Antibody variants against the TFIIS N-terminal domain of Caenorhabditis elegans

The starting design is an antibody Fv that sits across a mostly helical face of its target, the TFIIS N-terminal domain of a putative transcription elongation factor S-II from Caenorhabditis elegans. Every structure and every judgement of binding here comes from computation rather than experiment.

Target sequence: EETQSLCKQVDDICNNGMESVEQCNKLLDQLSKIPMSIEIIQKTNIGIKVNMMRKKVTDDAVAKRAKNIIKDWKNVVDGK

Starting design: VH: QITLKESGPTLVKPTQTLTLTCTFSGFSLTDFEDAMSWIRQPPGKALEWLASISGFDDKSYNPSLKSRLTVTKDTSKNQVVLTMTNMDPVDTATYYCARLYNFYLDYWGQGTLVTVSS VL: DIQMTQSPSSLSTSVGDRVTITCRASQDISKFLAWYQQKPGKAPKLLIYDASKLQSGVASRFSGSGSGTDFTFTISSLQPEDVATYFCQQINFDTLTFGQGTKLEIK

Structure prediction before any mutation:
């Protein structure tokens, strides 16, 4: 599934250390398009993975963007 | 005021399943920065992380123990539950729940000693 | 798995002395390391997070430094109430791993 492929890309960034800002932004673009649901989160653990990416990236704009994506996912899952 | 308290049996026989409950207050375990972790400490030994469950219901397990562990939560009851199967005397330890906030353990329960003995 | 190795395993020193404890990670963990204090019979208490940031309510004599694989925890002037075991902890989204601990005593 596309979400599991994106999980692997997030893992690669977190495990291999720093990636370029460009690569992180492309991944975040794809992540922002996921029609998020509780089922997807439980099946893939994408939430904790992106939260770890947010913590590990050094670029403040990328980190803020990852944080906002997680917040948007929570709002969608909560039905907002 | 954030509080956490572990509850469950203090004595378990070998091969039995341990079920521990962490009851918490002062936060709701629904924010993306919050998780609840289970950690154990055998008497006089180092801390060992067991499992975590996030506000998004993501779950993580210590790989060496993963086949024996299940963590669940009930946010309506402010509870997180750890189940550990096939207990052995080497599993005798103090078991803690602790809040994992932004990936660090900032609040801990008092711990409960679980003894595994025939 | 990432292993955390602390040194020394125990340390005995005098009130007022500077105390240094080190923690080494088996892999690069950036700055994502915490230090905990545990007194006998008590749960651990978070002192330092993100290698160098002081947790709220923690005395300023405690500090941390390092990044990558080598990390240092310092007590600038040892007080009697600092007798405890100190643990480092690394964070990775998959696992939390603790060092084996350093027991600090006063001569």
């Amino acid at each position: 599934e596309e979400t599991q492929s994106l999980c692997k890309q997030v893992d690669d960034i977190c495990n291999n250390g720093m990636e370029s800002v460009e690569q992180c932004n492309k991944l975040l673009d794809q992540l922002s398009k996921i029609p998020m649901s509780i089922e997807i989160i439980q099946k893939t653990n994408i939430g904790i993975k992106v939260n770890m990416m947010r913590k590990k990236v050094t670029d403040d704009a990328v980190a803020k963007r990852a944080k906002n994506i997680i917040k948007d996912w929570k709002n969608v899952v909560d039905g907002k | 005021q954030i509080t956490l308290k572990e509850s469950g049996p203090t004595l378990v026989k070998p091969t039995q399943t341990l079920t521990l409950t962490c009851t918490f207050s002062g936060f709701s375990l629904t924010d993306f920065e919050d998780a609840m972790s289970w950690i154990r400490q055998p008497p006089g030994k180092a801390l060992e992380w067991l499992a975590s469950i996030s506000g998004f219901d993501d779950k993580s397990y210590n790989p060496s123990l993963k086949s024996r562990l299940t963590v669940t939560k009930d946010t309506s009851k402010n509870q997180v539950v750890l189940t550990m199967t096939n207990m052995d005397p080497v599993d005798t330890a103090t078991y803690y729940c602790a809040r994992l906030y932004n990936f660090y353990l900032d609040y801990w329960g008092q711990g409960t000693l679980v003894t595994v003995s025939s | 798995d990432i292993q955390m190795t602390q040194s020394p395993s125990s340390l005995s020193t005098s009130v007022g002395d500077r105390v240094t404890i080190t923690c080494r990670a088996s892999q690069d963990i950036s700055k994502f390391l915490a230090w905990y204090q545990q007194k006998p019979g008590k749960a651990p208490k978070l002192l330092i997070y993100d290698a160098s940031k002081l947790q709220s309510g923690v005395a300023s004599r405690f500090s941390g430094s390092g990044s990558g694989t080598d990390f240092t925890f310092t007590i600038s002037s040892l007080q009697p109430e600092d007798v405890a075991t100190y643990f480092c902890q690394q964070i990775n989204f998959d696992t939390l791993t603790f060092g084996q601990g350093t027991k600090l005593e006063i001569k």

Numbering runs sequentially along each chain, without an antibody numbering scheme. Antibody residues are marked heavy or light, and the rest belong to the target.

In the middle of the site, heavy Phe103 lies against the target's Ile48, Asn51, Met52 and Lys55, while heavy Asn102 hydrogen bonds to Arg54. To one side, CDR-H1 reaches Asn51, Ile70 and Lys74, and CDR-H2 covers Ile41, Gln42 and Asn45. To the other, light Phe32 rests on Lys55 and Lys56, light Asp50 forms a salt bridge with Lys55, and light Phe93 meets Asp11, Cys14 and Met52.

The first variant has leucine in place of heavy Asp58, in CDR-H2, and ranks about the same as the start. The aspartate touches Asn45 and Ile48 and hydrogen bonds to the Ile48 backbone, whereas leucine lies against Ile41 and Gln42. Heavy Asp57 loses its hold on Gln42, but heavy Glu33 gains a salt bridge to Lys74. Gains and losses seem to cancel, and the start remains the working design.

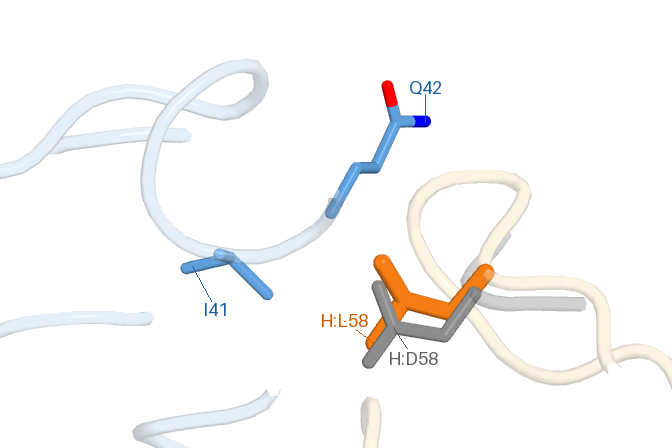
Leucine (orange) in place of heavy Asp58 (gray), with the target's Ile41 and Gln42 in blue and the old binder laid onto the new pose. These views use one predicted model apiece and draw its polar contacts as dashes; the text goes by what most predictions agree on, which may be fewer bonds.

With isoleucine in place of heavy Phe56 and aspartate in place of heavy Asn102, predicted binding is stronger. In CDR-H2, isoleucine keeps the ring's contact with Lys74 but gives up Ile41. In CDR-H3, the hydrogen bond to Arg54 becomes salt bridges to both Arg54 and Lys55. An acid facing these basic side chains is an appealing explanation, though the replacements arrive together and neither can take sole credit. Both enter the working design.

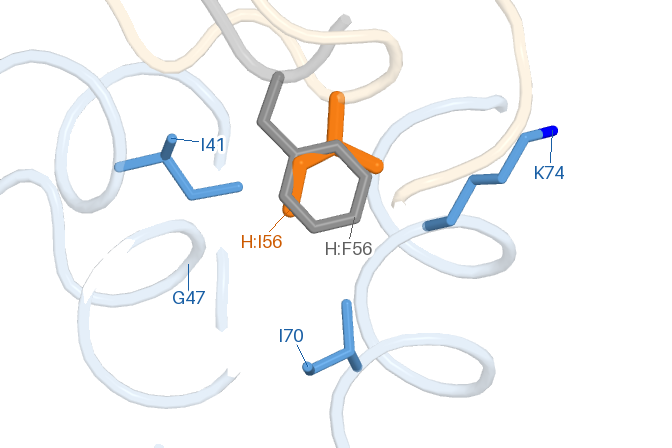
Isoleucine in place of heavy Phe56, with the target's Ile41, Gly47, Ile70 and Lys74.

Tyrosine in place of heavy Phe32, in CDR-H1, leaves the ranking essentially unchanged. Either ring lies against Lys67, Ile70 and Lys71, although tyrosine no longer touches Asn51. The added hydroxyl appears to find nothing useful, and phenylalanine stays.

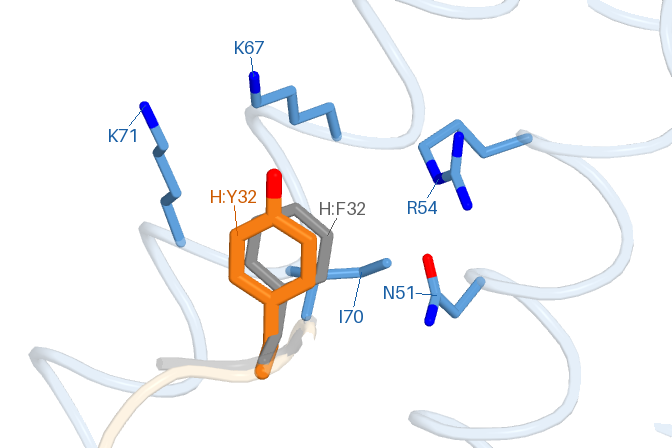
Tyrosine in place of heavy Phe32, with the target's Asn51, Arg54, Lys67, Ile70 and Lys71.

Valine in place of light Phe32, in CDR-L1, makes the modelled interaction stronger. The smaller side chain keeps Lys55 and Lys56, adds Met52, and is accompanied by a shift in the pose. Across the interface, heavy Phe32 moves off Asn51 and Lys67 onto Ile41 and Gly47, and Lys74 trades a hydrogen bond with the heavy Thr30 backbone for a salt bridge with heavy Asp31. Removing the ring probably lets the whole Fv settle differently. Valine is carried forward.

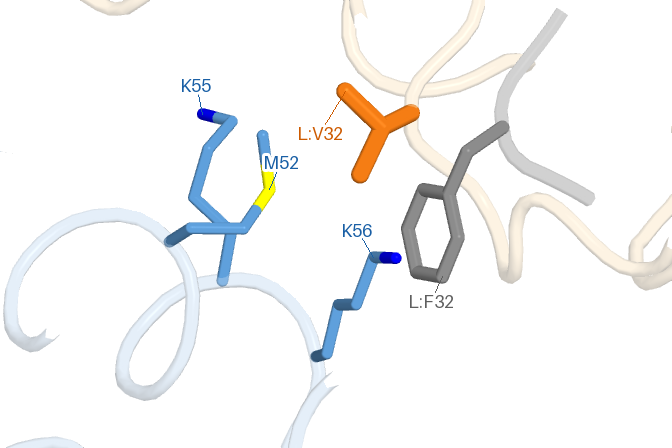
Valine in place of light Phe32, with the target's Met52, Lys55 and Lys56.

A variant with leucine in place of light Ile91, in CDR-L3, ranks worse. Both isomers only graze Met52, so the local contacts do not explain the result. Farther away, heavy Phe32 leaves Ile41, Trp73 and Lys74 for Ile48 and Asn51, which may point to an indirect effect. Isoleucine is retained.

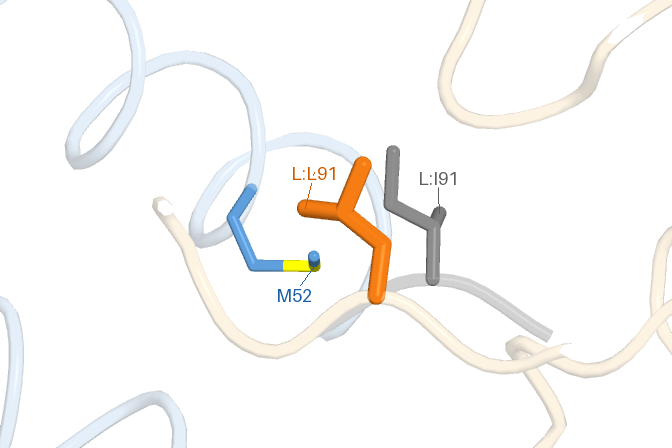
Leucine in place of light Ile91, with the target's Met52.

Predicted binding is far weaker with tryptophan in place of heavy Asp102. The indole finds Ile48, Asn51 and Ile70, but the salt bridges to Arg54 and Lys55 disappear, as does the one between heavy Asp31 and Lys74. Extra packing seems a poor exchange for charge pairing beside this basic patch, and the working design keeps its aspartate.

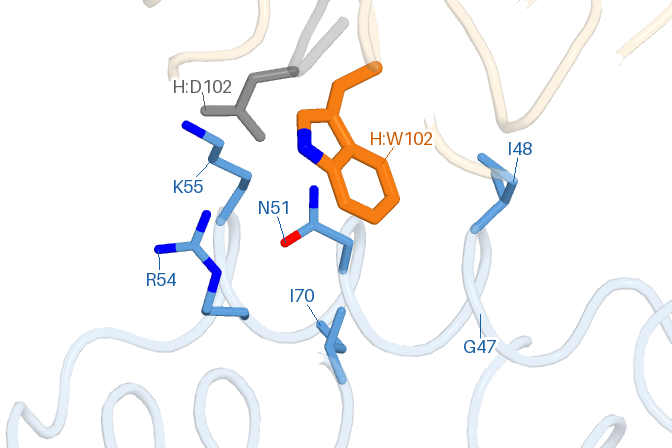
Tryptophan in place of heavy Asp102, with the target's Gly47, Ile48, Asn51, Arg54, Lys55 and Ile70.

Phenylalanine in place of heavy Ile56, together with glutamate in place of heavy Asp102, ranks worse. The restored ring keeps Ile41, Val77 and the backbone hydrogen bond to Gln42, but loses isoleucine's packing against that glutamine. Glutamate pairs with Arg54 alone, so its extra methylene may put the charge in a poorer position for Lys55. Either replacement could be responsible, and neither is kept.

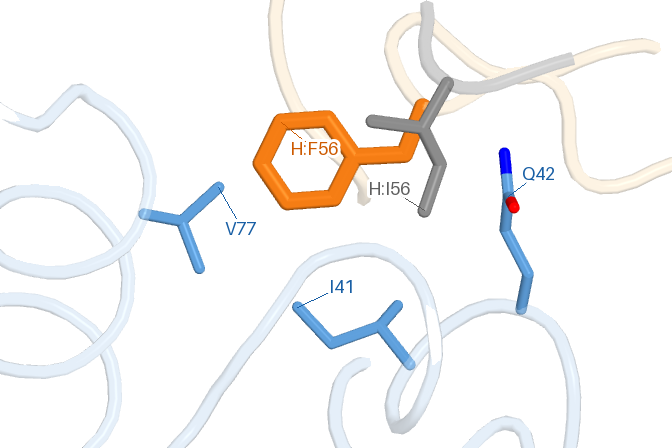
Phenylalanine in place of heavy Ile56, with the target's Ile41, Gln42 and Val77.

With glutamate in place of light Phe93, in CDR-L3, the modelled interaction gets weaker. The ring covers Cys14, Lys49 and Met52, while glutamate gives up that packing and brings a negative charge close to Asp11. Lost nonpolar contact and repulsion probably both contribute, so an acid that suits one part of this face need not suit another. Phenylalanine stays.

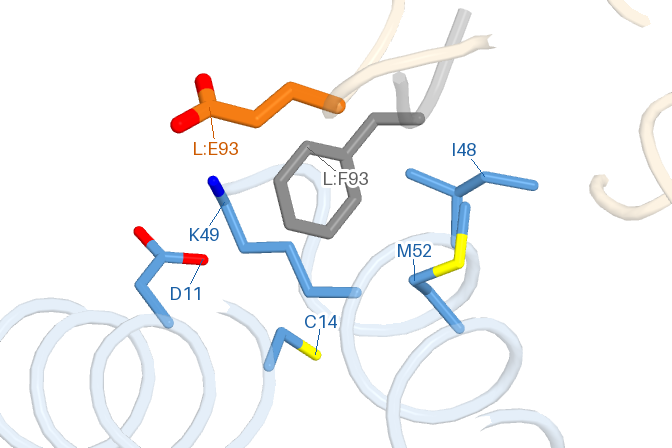
Glutamate in place of light Phe93, with the target's Asp11, Cys14, Ile48, Lys49 and Met52.

Tryptophan in place of heavy Phe32 ranks about level with the working design. In the current pose, phenylalanine sits among Ile41, Gly47, Ile70, Trp73, Lys74 and Val77. Tryptophan keeps all but Val77 and adds a hydrogen bond to the Gly47 backbone. This largely nonpolar patch seems to accept a bigger ring without rewarding it, and the replacement is not taken up.

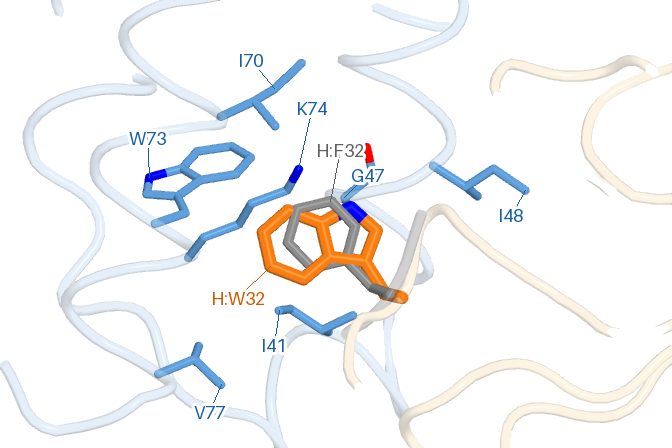
Tryptophan in place of heavy Phe32, with the target's Ile41, Gly47, Ile48, Ile70, Trp73, Lys74 and Val77.

The next variant combines phenylalanine in place of light Val32 with tyrosine in place of light Phe93, and predicted binding is weaker. The CDR-L1 ring loses valine's contact with Met52, while tyrosine exchanges Cys14 for Asp11. The pose shifts too, taking heavy Phe32 off Ile41 and Gly47 and breaking the heavy Asp31 salt bridge. This reverses the movement seen with valine and casts suspicion on the restored ring, though tyrosine's share cannot be separated. Both are set aside.

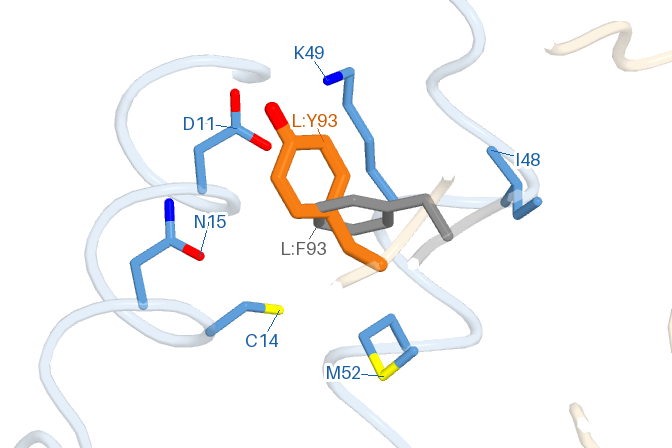
Tyrosine in place of light Phe93, with the target's Asp11, Cys14, Asn15, Ile48, Lys49 and Met52.

Tyrosine in place of light Val32 ranks far worse. It touches Lys55 and Lys56 but misses Met52, and again the pose moves, parting heavy Phe32 from Ile41 and Gly47 and heavy Asp31 from Lys74. Since this replacement comes alone, it supports the idea that an aromatic ring here imposes a less favorable seating on the heavy chain. Valine remains.

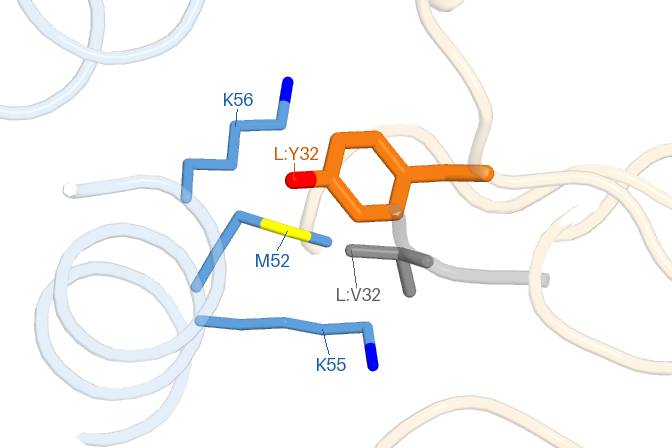
Tyrosine in place of light Val32, with the target's Met52, Lys55 and Lys56.

Isoleucine in place of heavy Phe32 makes predicted binding slightly weaker. It still reaches Ile41, Ile70 and Lys74, but not Gly47, Trp73 or Val77. A branched hydrophobe apparently does most of the job, while a ring covers the patch more fully. The working design keeps phenylalanine.

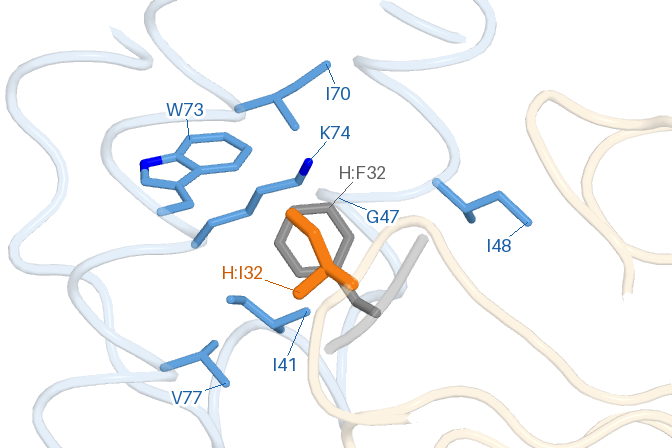
Isoleucine in place of heavy Phe32, with the target's Ile41, Gly47, Ile48, Ile70, Trp73, Lys74 and Val77.

With phenylalanine in place of heavy Asp102, the variant ranks far worse. Its placement on the target is too uncertain for new contacts to be described. Phenylalanine cannot form the aspartate's salt bridges to Arg54 and Lys55, and that loss is a plausible cause, as it is for tryptophan. Aspartate is retained.

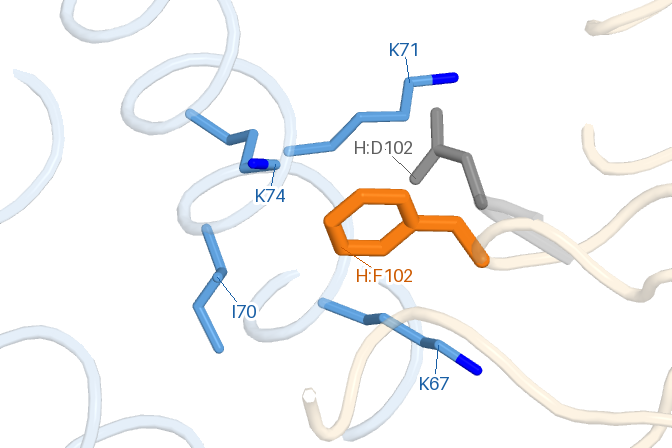
Phenylalanine in place of heavy Asp102, with the target's Lys67, Ile70, Lys71 and Lys74 and the old binder laid onto the new pose.

Leucine in place of heavy Glu33, in CDR-H1, ranks better. Glutamate lies against Lys74 and forms a salt bridge with it. Leucine forfeits the bridge but still touches the lysine and adds Asn51 and Ile70, while heavy Asp102 gains a hydrogen bond to Asn51. Because heavy Asp31 already pairs with Lys74, another acid may be worth less here than a side chain that covers nonpolar surface. Leucine joins the working design.

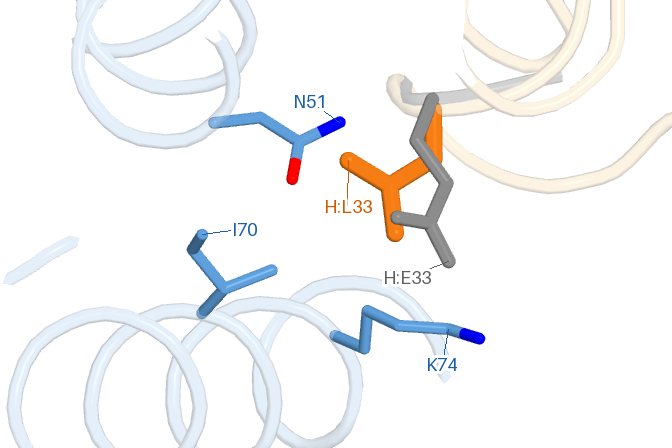
Leucine in place of heavy Glu33, with the target's Asn51, Ile70 and Lys74.

Isoleucine in place of light Val32 makes no appreciable difference to predicted binding. It meets Met52, Lys55 and Lys56 just as valine does, although heavy Leu33 loses touch with Ile70. There seems to be room for one more carbon on a branched aliphatic side chain, with nothing gained by it, so valine stays.

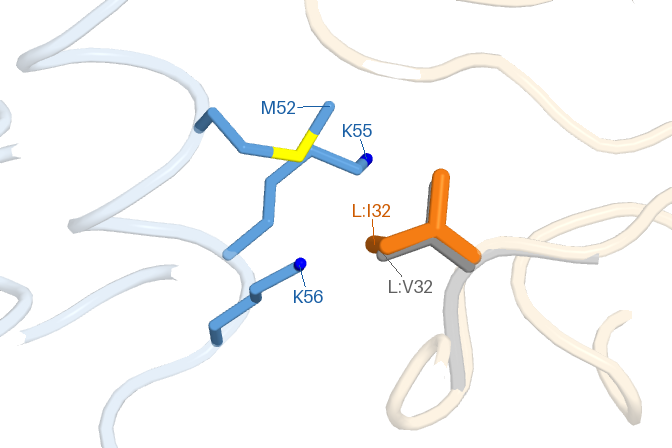
Isoleucine in place of light Val32, with the target's Met52, Lys55 and Lys56.

A variant with phenylalanine in place of heavy Thr30 and glutamate in place of light Asp50 ranks about the same. The CDR-H1 position only skims Val77 and Asp78 with either side chain. In CDR-L2, glutamate loses the aspartate's packing against Lys55 but preserves the salt bridge. A peripheral change paired with a conserved charge may simply alter little, and neither is carried forward.

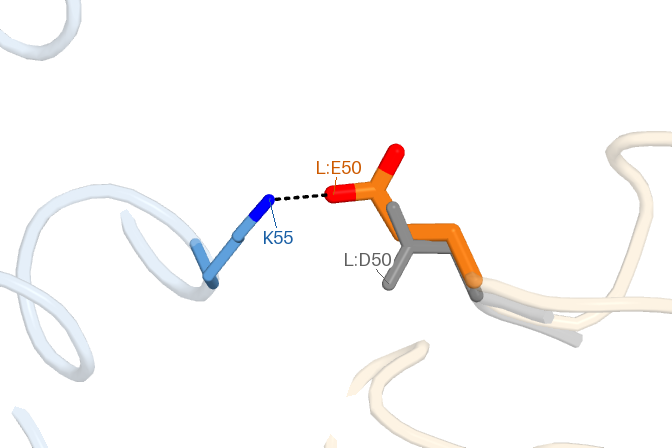
Glutamate in place of light Asp50, with the target's Lys55.

The modelled interaction holds roughly steady with isoleucine in place of heavy Phe103, in CDR-H3. The ring spans Asn51, Met52 and Lys55, whereas isoleucine reaches only Lys55. A new hydrogen bond from light Lys31 to the Lys55 backbone may compensate, but the contacts do not fully explain why the lost packing costs so little. Phenylalanine remains.

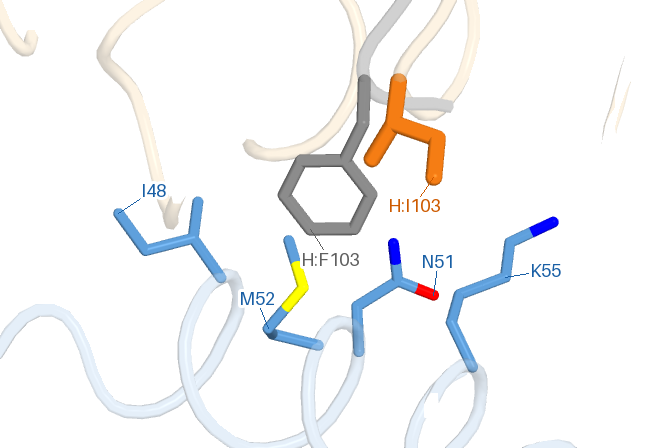
Isoleucine in place of heavy Phe103, with the target's Ile48, Asn51, Met52 and Lys55.

With tyrosine in place of heavy Leu33 and leucine in place of heavy Ile56, predicted binding is weaker. Tyrosine keeps Asn51 and Ile70 but loses Lys74. The CDR-H2 leucine holds Ile41 and the backbone hydrogen bond, while swapping packing on Gln42 for Val77. Heavy Phe32 also loses Ile41, Trp73 and Lys74, suggesting that one or both replacements disturb its fit. Neither is kept.

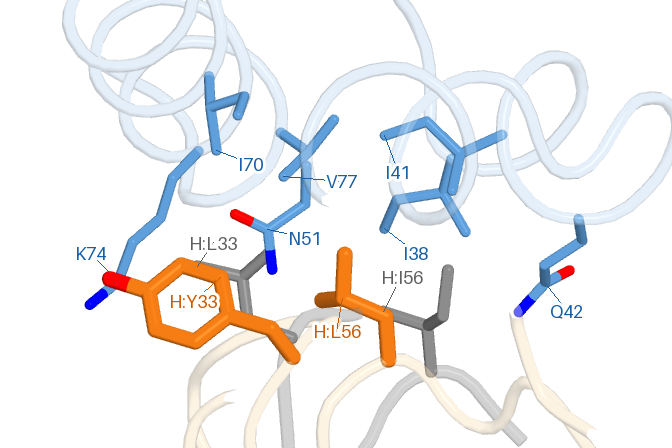
Leucine in place of heavy Ile56 and tyrosine in place of heavy Leu33, with the target's Ile38, Ile41, Gln42, Asn51, Ile70, Lys74 and Val77.

The best design of the series therefore has leucine in place of heavy Glu33, isoleucine in place of heavy Phe56, aspartate in place of heavy Asn102 and valine in place of light Phe32. It ranks far better than the start, and its interface is predicted with confidence.

Final design: VH: QITLKESGPTLVKPTQTLTLTCTFSGFSLTDFLDAMSWIRQPPGKALEWLASISGIDDKSYNPSLKSRLTVTKDTSKNQVVLTMTNMDPVDTATYYCARLYDFYLDYWGQGTLVTVSS VL: DIQMTQSPSSLSTSVGDRVTITCRASQDISKVLAWYQQKPGKAPKLLIYDASKLQSGVASRFSGSGSGTDFTFTISSLQPEDVATYFCQQINFDTLTFGQGTKLEIK

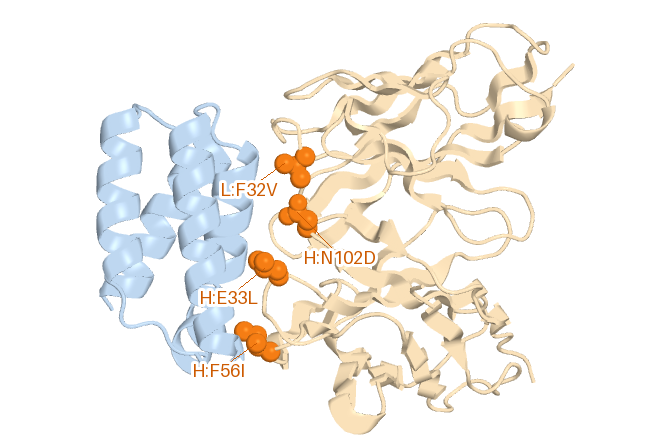
The whole final complex, with the target in pale blue, the binder in pale orange and the side chains that differ from the start as orange spheres.

Against this target, the predictions favor acids placed to meet its basic side chains. The clearest case is heavy Asp102, which pairs with both Arg54 and Lys55. Glutamate there is seen only in a double variant, which ranks worse. Light Asp50 also pairs with Lys55, where glutamate appears tolerated, and heavy Asp31 pairs with Lys74.

Around these charges, the predictions favor hydrophobic side chains of suitable size. Heavy position 32 does best with an aromatic ring on the patch around Ile41, Ile70, Trp73 and Val77, and heavy position 33 with leucine beside it. Heavy Ile56 covers Ile41 and Gln42, though its own contribution is never isolated. Light position 32 suits valine or isoleucine against Met52, apparently because its size governs how the whole Fv sits. Light Phe93 covers Cys14, Lys49 and Met52, while heavy position 103 accepts either phenylalanine or isoleucine.

The predictions argue most strongly against an aromatic residue at heavy position 102 or light position 32. They also disfavor an acid at light position 93, next to the target's Asp11, and leucine at light position 91, even though that side chain hardly meets the target.